# Single edits to a nanobody designed against Gp157

The target is the protein Gp157, and the sequence used here may represent only one domain of it.

Target sequence: MNVKCIRFLSAENIVADLVEETDDYITIRDAIVAMPIEDGSKVGFAPFAPLQDPNESELTIPKSMVMYITKVAPNLEEQYNSMFQRIVAPNKKIIV

The binder is a nanobody, a single antibody domain of 120 residues with three binding loops, CDR1 to CDR3.

Starting nanobody: QVQLQESGGGLVQAGGSLRLSCAASGSILRILAMGWYRQAPGKEREQVAGIVGKGYTKYADSVKGRFTISRDNDTVYLQMNSLKPEDTAVYYCAASPFVVDLFTLADAYWGQGTQVTVSS

Residues are numbered sequentially along each chain, not by an antibody numbering scheme. All structures and binding changes described here are computed predictions, not experimental observations.

The site on Gp157 has three parts. A strand region, including I37 and K42 to P47, meets the nanobody's CDR3 and part of CDR1. The loop around P50 meets CDR1, and a helical stretch including Q79, S82 and M83 meets CDR2 and one CDR3 residue. Each step makes one edit to the best design so far and is compared with that design.

## Step 1: P to R at position 97

Nanobody P97, in CDR3, only grazes target F45, A46 and P47. With arginine here, predicted binding is essentially unchanged, and proline stays.

R97 is just as peripheral, although nanobody K54 gains a contact with target F84. The side chain probably lies too far from the target for its length or charge to matter much.

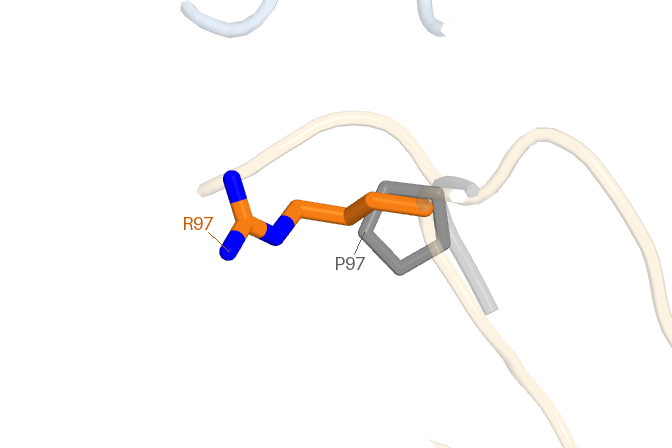
P to R at position 97, with no target residue near enough to draw; in the close-ups, the old side chain is gray, the new one orange and target residues blue. Here and below, any dashes link polar atoms that lie close in one sampled model; the description keeps to bonds found in a majority of the models.

## Step 2: R to I at position 30

In CDR1, R30 rests against target P47 and P50 and shares a backbone hydrogen bond with P50. Its side chain also hydrogen-bonds to the backbone of target D53 and E56. Isoleucine is predicted to stabilize the complex, and the edit is carried forward.

I30 gives up the bonds to D53 and E56, keeps the proline contacts and backbone bond, and touches target Q52. In CDR2, G55 gains a backbone hydrogen bond with target S82, and Y56 a hydrogen bond to target Q79. A compact nonpolar side chain plausibly suits the proline rings better than a flexible, charged one.

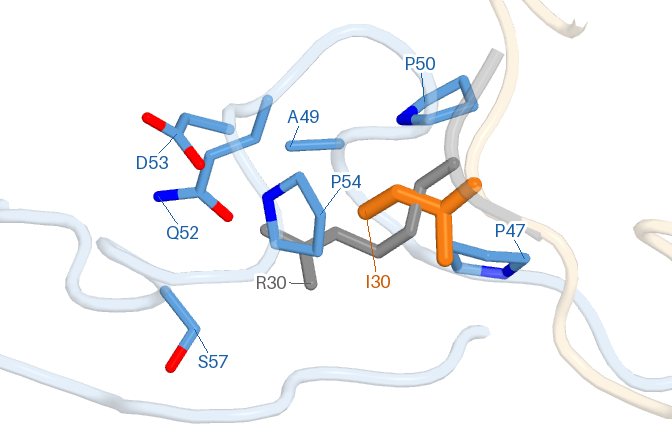
R to I at position 30, with target P47, P50, Q52 and D53 among the residues drawn.

## Step 3: Y to V at position 56

Y56 of CDR2 lies against Q79, S82 and M83 of the target helix, hydrogen-bonding to Q79 and, through the backbone, to S82. Computed binding drops sharply with valine, so tyrosine is retained.

The variant cannot be placed reliably on the target, leaving no contacts to inspect. Valine lacks both the broad ring and the hydroxyl, and probably cannot cover the same stretch of helix.

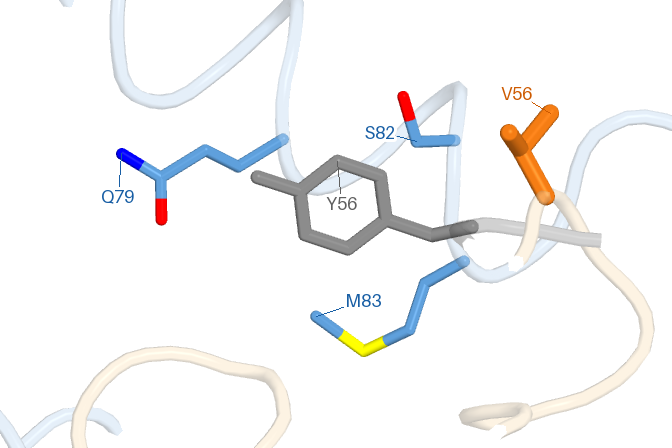
Y to V at position 56, beside target Q79, S82 and M83.

## Step 4: G to S at position 53

G53, also in CDR2, makes only marginal contact with target M83. Serine is predicted to destabilize the complex severely and is not kept.

No dependable bound arrangement emerges, and so slight an original contact does not explain the loss. Glycine may permit a backbone turn, or a close approach to the helix, that even a small side chain prevents.

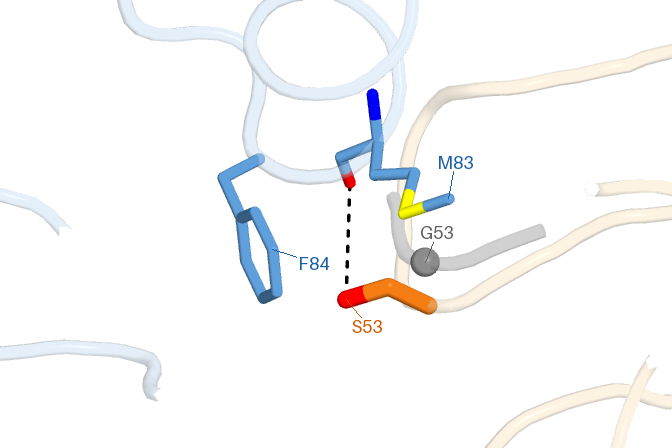
G to S at position 53, near target M83 and F84.

## Step 5: L to V at position 29

In the best design so far, L29 of CDR1 touches target P50 and L51. Predicted binding is stronger with valine, which joins I30 in the design.

V29 touches only P50, and nanobody I30 loses its contact with target Q52, so added contact does not account for the gain. The shorter, β-branched side chain may help CDR1 settle against the target loop.

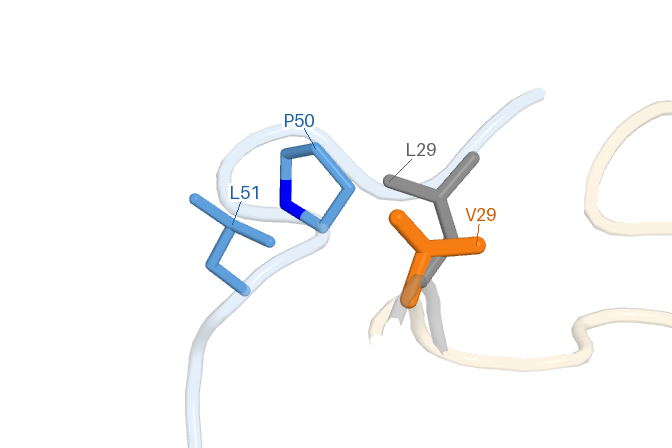
L to V at position 29, next to target P50 and L51.

## Step 6: V to A at position 29

The newly introduced V29 sits against target P50. When it is trimmed to alanine, computed binding goes down, and valine remains.

A29 still reaches P50. A lone methyl group presumably buries less of the proline ring, which suggests that this position needs some bulk, though less than leucine supplies.

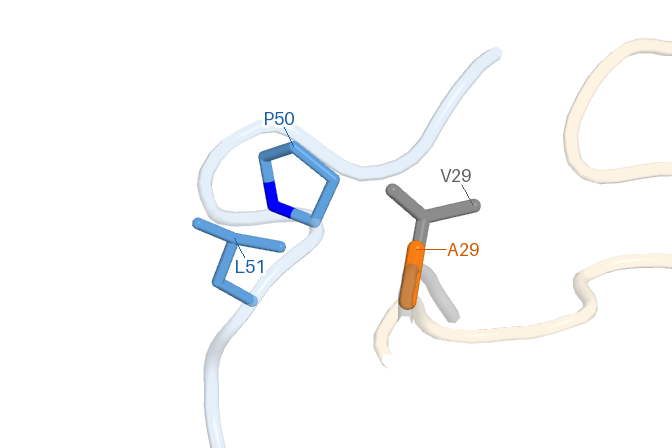
V to A at position 29, with target P50 and L51.

## Step 7: L to M at position 32

Nanobody L32, in CDR1, nestles against F45, A46 and P47 of the target strand. Methionine makes predicted binding much weaker and is discarded.

M32 keeps P47 and reaches target I32 but loses F45 and A46, while nanobody Y56 loses its hydrogen bond to target Q79. Both side chains are nonpolar, so shape is the likely cause: branched leucine seems to fill this spot in a way that linear methionine cannot.

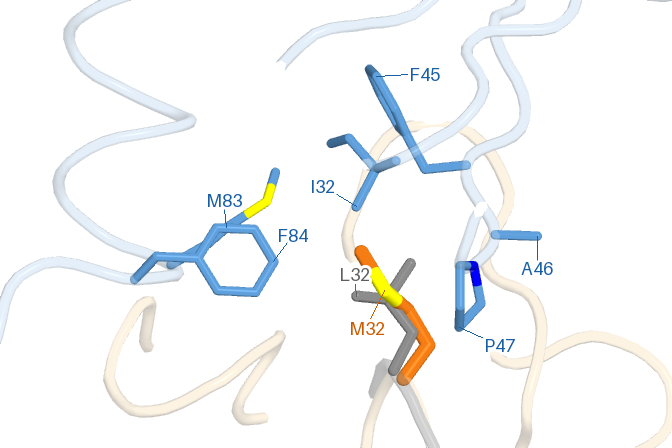
L to M at position 32, among target residues including I32, F45, A46 and P47.

## Step 8: F to Y at position 98

F98 in CDR3 leans on target A46. The change to tyrosine is predicted to destabilize the complex, so phenylalanine stays.

Y98 still touches A46, and nanobody I30 regains target Q52. However, nanobody L32 loses A46, and G55 and Y56 lose their hydrogen bonds to target S82 and Q79, respectively. The added hydroxyl may shift the nanobody enough to loosen contacts elsewhere.

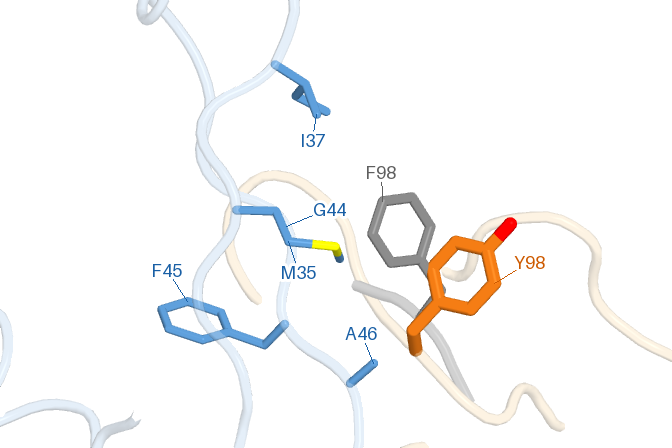
F to Y at position 98, with target M35, I37 and G44 to A46.

## Step 9: D to L at position 101

D101 of CDR3 lies against target K42 and hydrogen-bonds to the backbone of target V43 through both its own backbone and its side chain. With leucine, computed binding falls steeply, and the edit is dropped.

The prediction settles on no trustworthy complex. Leucine is similar in size but cannot hydrogen-bond through its side chain, so it would likely leave the V43 backbone short of a partner. It also removes a negative charge beside K42.

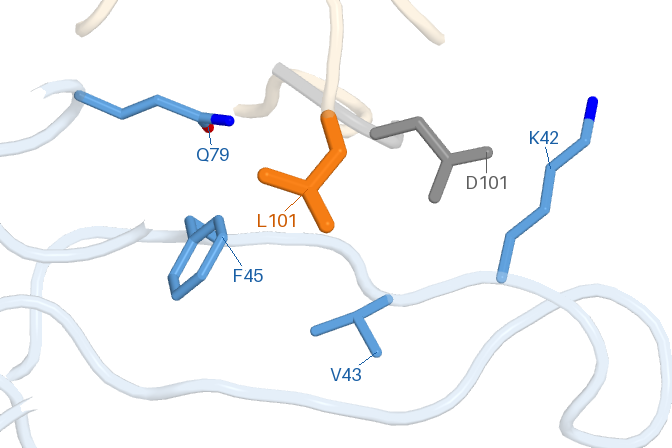
D to L at position 101, near target K42, V43, F45 and Q79.

## Step 10: V to E at position 100

The adjacent CDR3 residue, V100, contacts target I37 and K42. Predicted binding is weaker with glutamate, and valine is kept.

E100 still touches I37 and forms a salt bridge with K42, but it also comes close to the negatively charged target E38. That repulsion, together with the cost of placing a charge against nonpolar I37, probably outweighs the salt bridge.

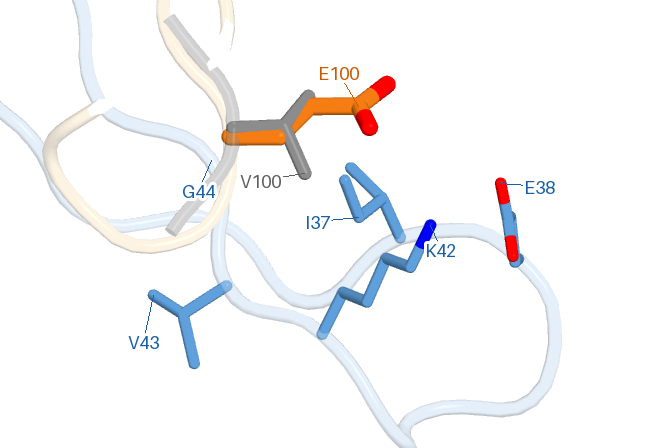
V to E at position 100, with target I37, E38 and K42 among the residues shown.

## Step 11: D to E at position 101

Nanobody D101 again starts against target K42, hydrogen-bonded to the V43 backbone. Glutamate lowers computed binding, though less than leucine does, and aspartate stays.

E101 preserves these local interactions, and nanobody I30 picks up target Q52. In CDR2, however, the G55 bond to target S82 and the Y56 bond to target Q79 disappear. The carboxylate seems to satisfy the strand, but the longer side chain may displace the nanobody slightly from the helix.

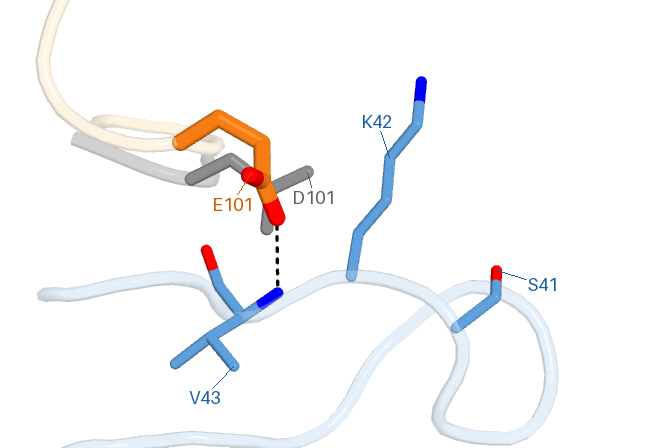
D to E at position 101, alongside target S41, K42 and V43.

## Step 12: V to F at position 99

V99 in CDR3 sits against target F45 and shares a backbone hydrogen bond with it. Phenylalanine is predicted to destabilize the complex greatly and is not adopted.

F99 keeps both interactions and extends to target M83. Meanwhile, nanobody L32 trades target F45 for target I32, and nanobody D101 loses its K42 contact and its backbone-to-backbone bond with V43. The ring appears to crowd its surroundings and pry part of CDR3 off the strand.

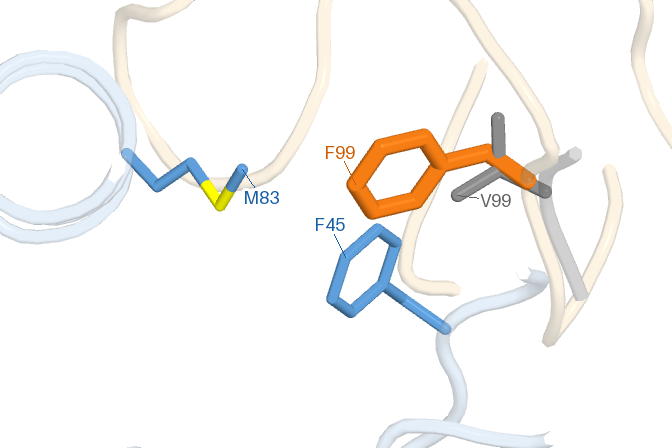
V to F at position 99, with target F45 and M83.

## Step 13: K to R at position 54

K54 in CDR2 engages the target through a backbone hydrogen bond with M83. Computed binding goes up with arginine, and this variant becomes the best design so far.

R54 keeps that bond, lies against target F84 and hydrogen-bonds to its backbone. Arginine's flat guanidinium group offers more surface and more hydrogen-bond donors than lysine's amine. These gains apparently outweigh the nearby positive charge of target R86.

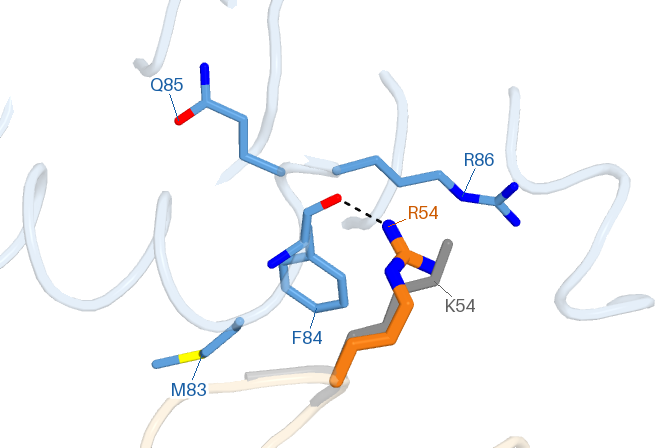
K to R at position 54, beside target M83, F84, Q85 and R86.

## Step 14: F to W at position 98

Nanobody F98 still rests on target A46. Tryptophan gives weaker predicted binding, so the design keeps phenylalanine.

W98 covers target G44 as well as A46, and nanobody I30 gains target P54, but nanobody L32 loses both F45 and A46. As with tyrosine, a larger side chain here seems to come at the expense of L32's fit.

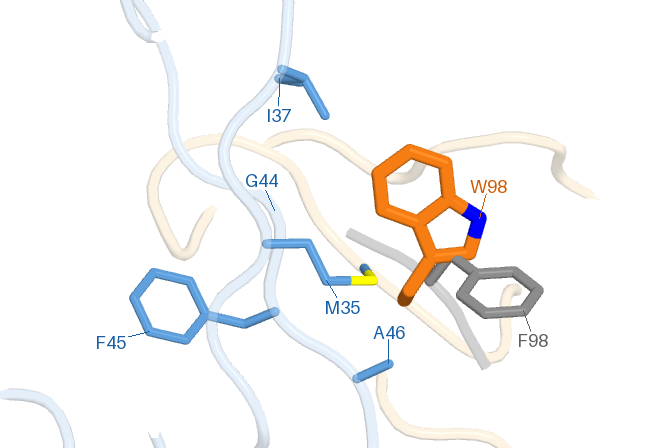
F to W at position 98, near target M35, I37 and G44 to A46.

## Step 15: L to Y at position 32

In the best design so far, nanobody L32 contacts target F45, A46 and P47. Predicted binding is far weaker with tyrosine, and leucine remains.

The bound position of this variant is too uncertain to interpret. A large, rigid ring with a polar tip probably does not fit here, consistent with the strict shape preference that methionine suggests.

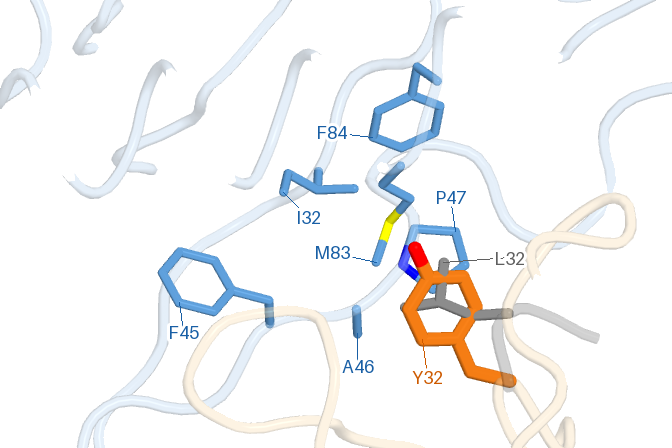
L to Y at position 32, surrounded by target I32, F45 to P47, M83 and F84.

## Step 16: V to Q at position 29

The target contact of nanobody V29 is P50. Computed binding declines with glutamine, which is not carried forward.

Q29 still touches P50, and nanobody R54 even gains a salt bridge with target D30, so the contacts offer no clear explanation. A longer, polar side chain may simply suit the proline ring less well than valine does.

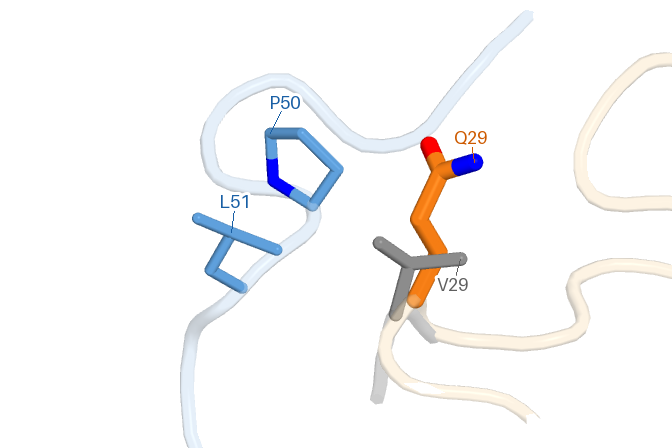
V to Q at position 29, next to target P50 and L51.

## The resulting design

The best design overall comes from step 13 and carries three edits: L to V at position 29, R to I at position 30 and K to R at position 54. Its predicted binding is much stronger than that of the starting nanobody, and its interface is modelled with confidence.

Final nanobody: QVQLQESGGGLVQAGGSLRLSCAASGSIVIILAMGWYRQAPGKEREQVAGIVGRGYTKYADSVKGRFTISRDNDTVYLQMNSLKPEDTAVYYCAASPFVVDLFTLADAYWGQGTQVTVSS

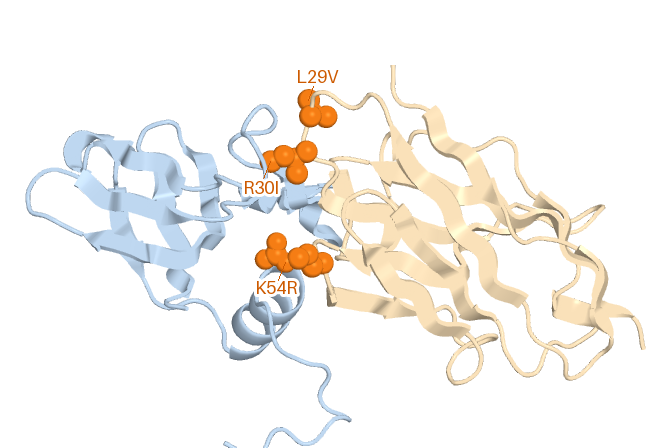
The whole final complex, with Gp157 in pale blue, the nanobody in pale orange and the side chains that differ from the start as orange spheres.

## What Gp157 wants from a binder

Around target P47 and P50, the predictions favor compact, branched, nonpolar side chains in CDR1: valine at 29 and isoleucine at 30. Leucine at 32 fits against target F45 to P47, and neither methionine nor tyrosine can stand in for it.

Along the target strand, they favor a CDR3 that preserves backbone hydrogen bonds to V43 and F45. This means phenylalanine rather than a larger aromatic at 98, valine at 99, valine rather than an acid at 100, and a short carboxylate, aspartate, at 101. Peripheral position 97 accepts arginine without predicted benefit.

At the target helix, they favor glycine at 53, arginine at 54 to engage F84, and tyrosine at 56 to span Q79, S82 and M83. Nanobody V52, G55 and L102 also contact this helix but are not varied here.

The predictions argue against extra bulk near target F45 and A46, a negative charge beside target E38, and loss of the polar partner for the V43 backbone. A new contact or salt bridge is not enough on its own, particularly when it comes with lost interactions elsewhere in the interface.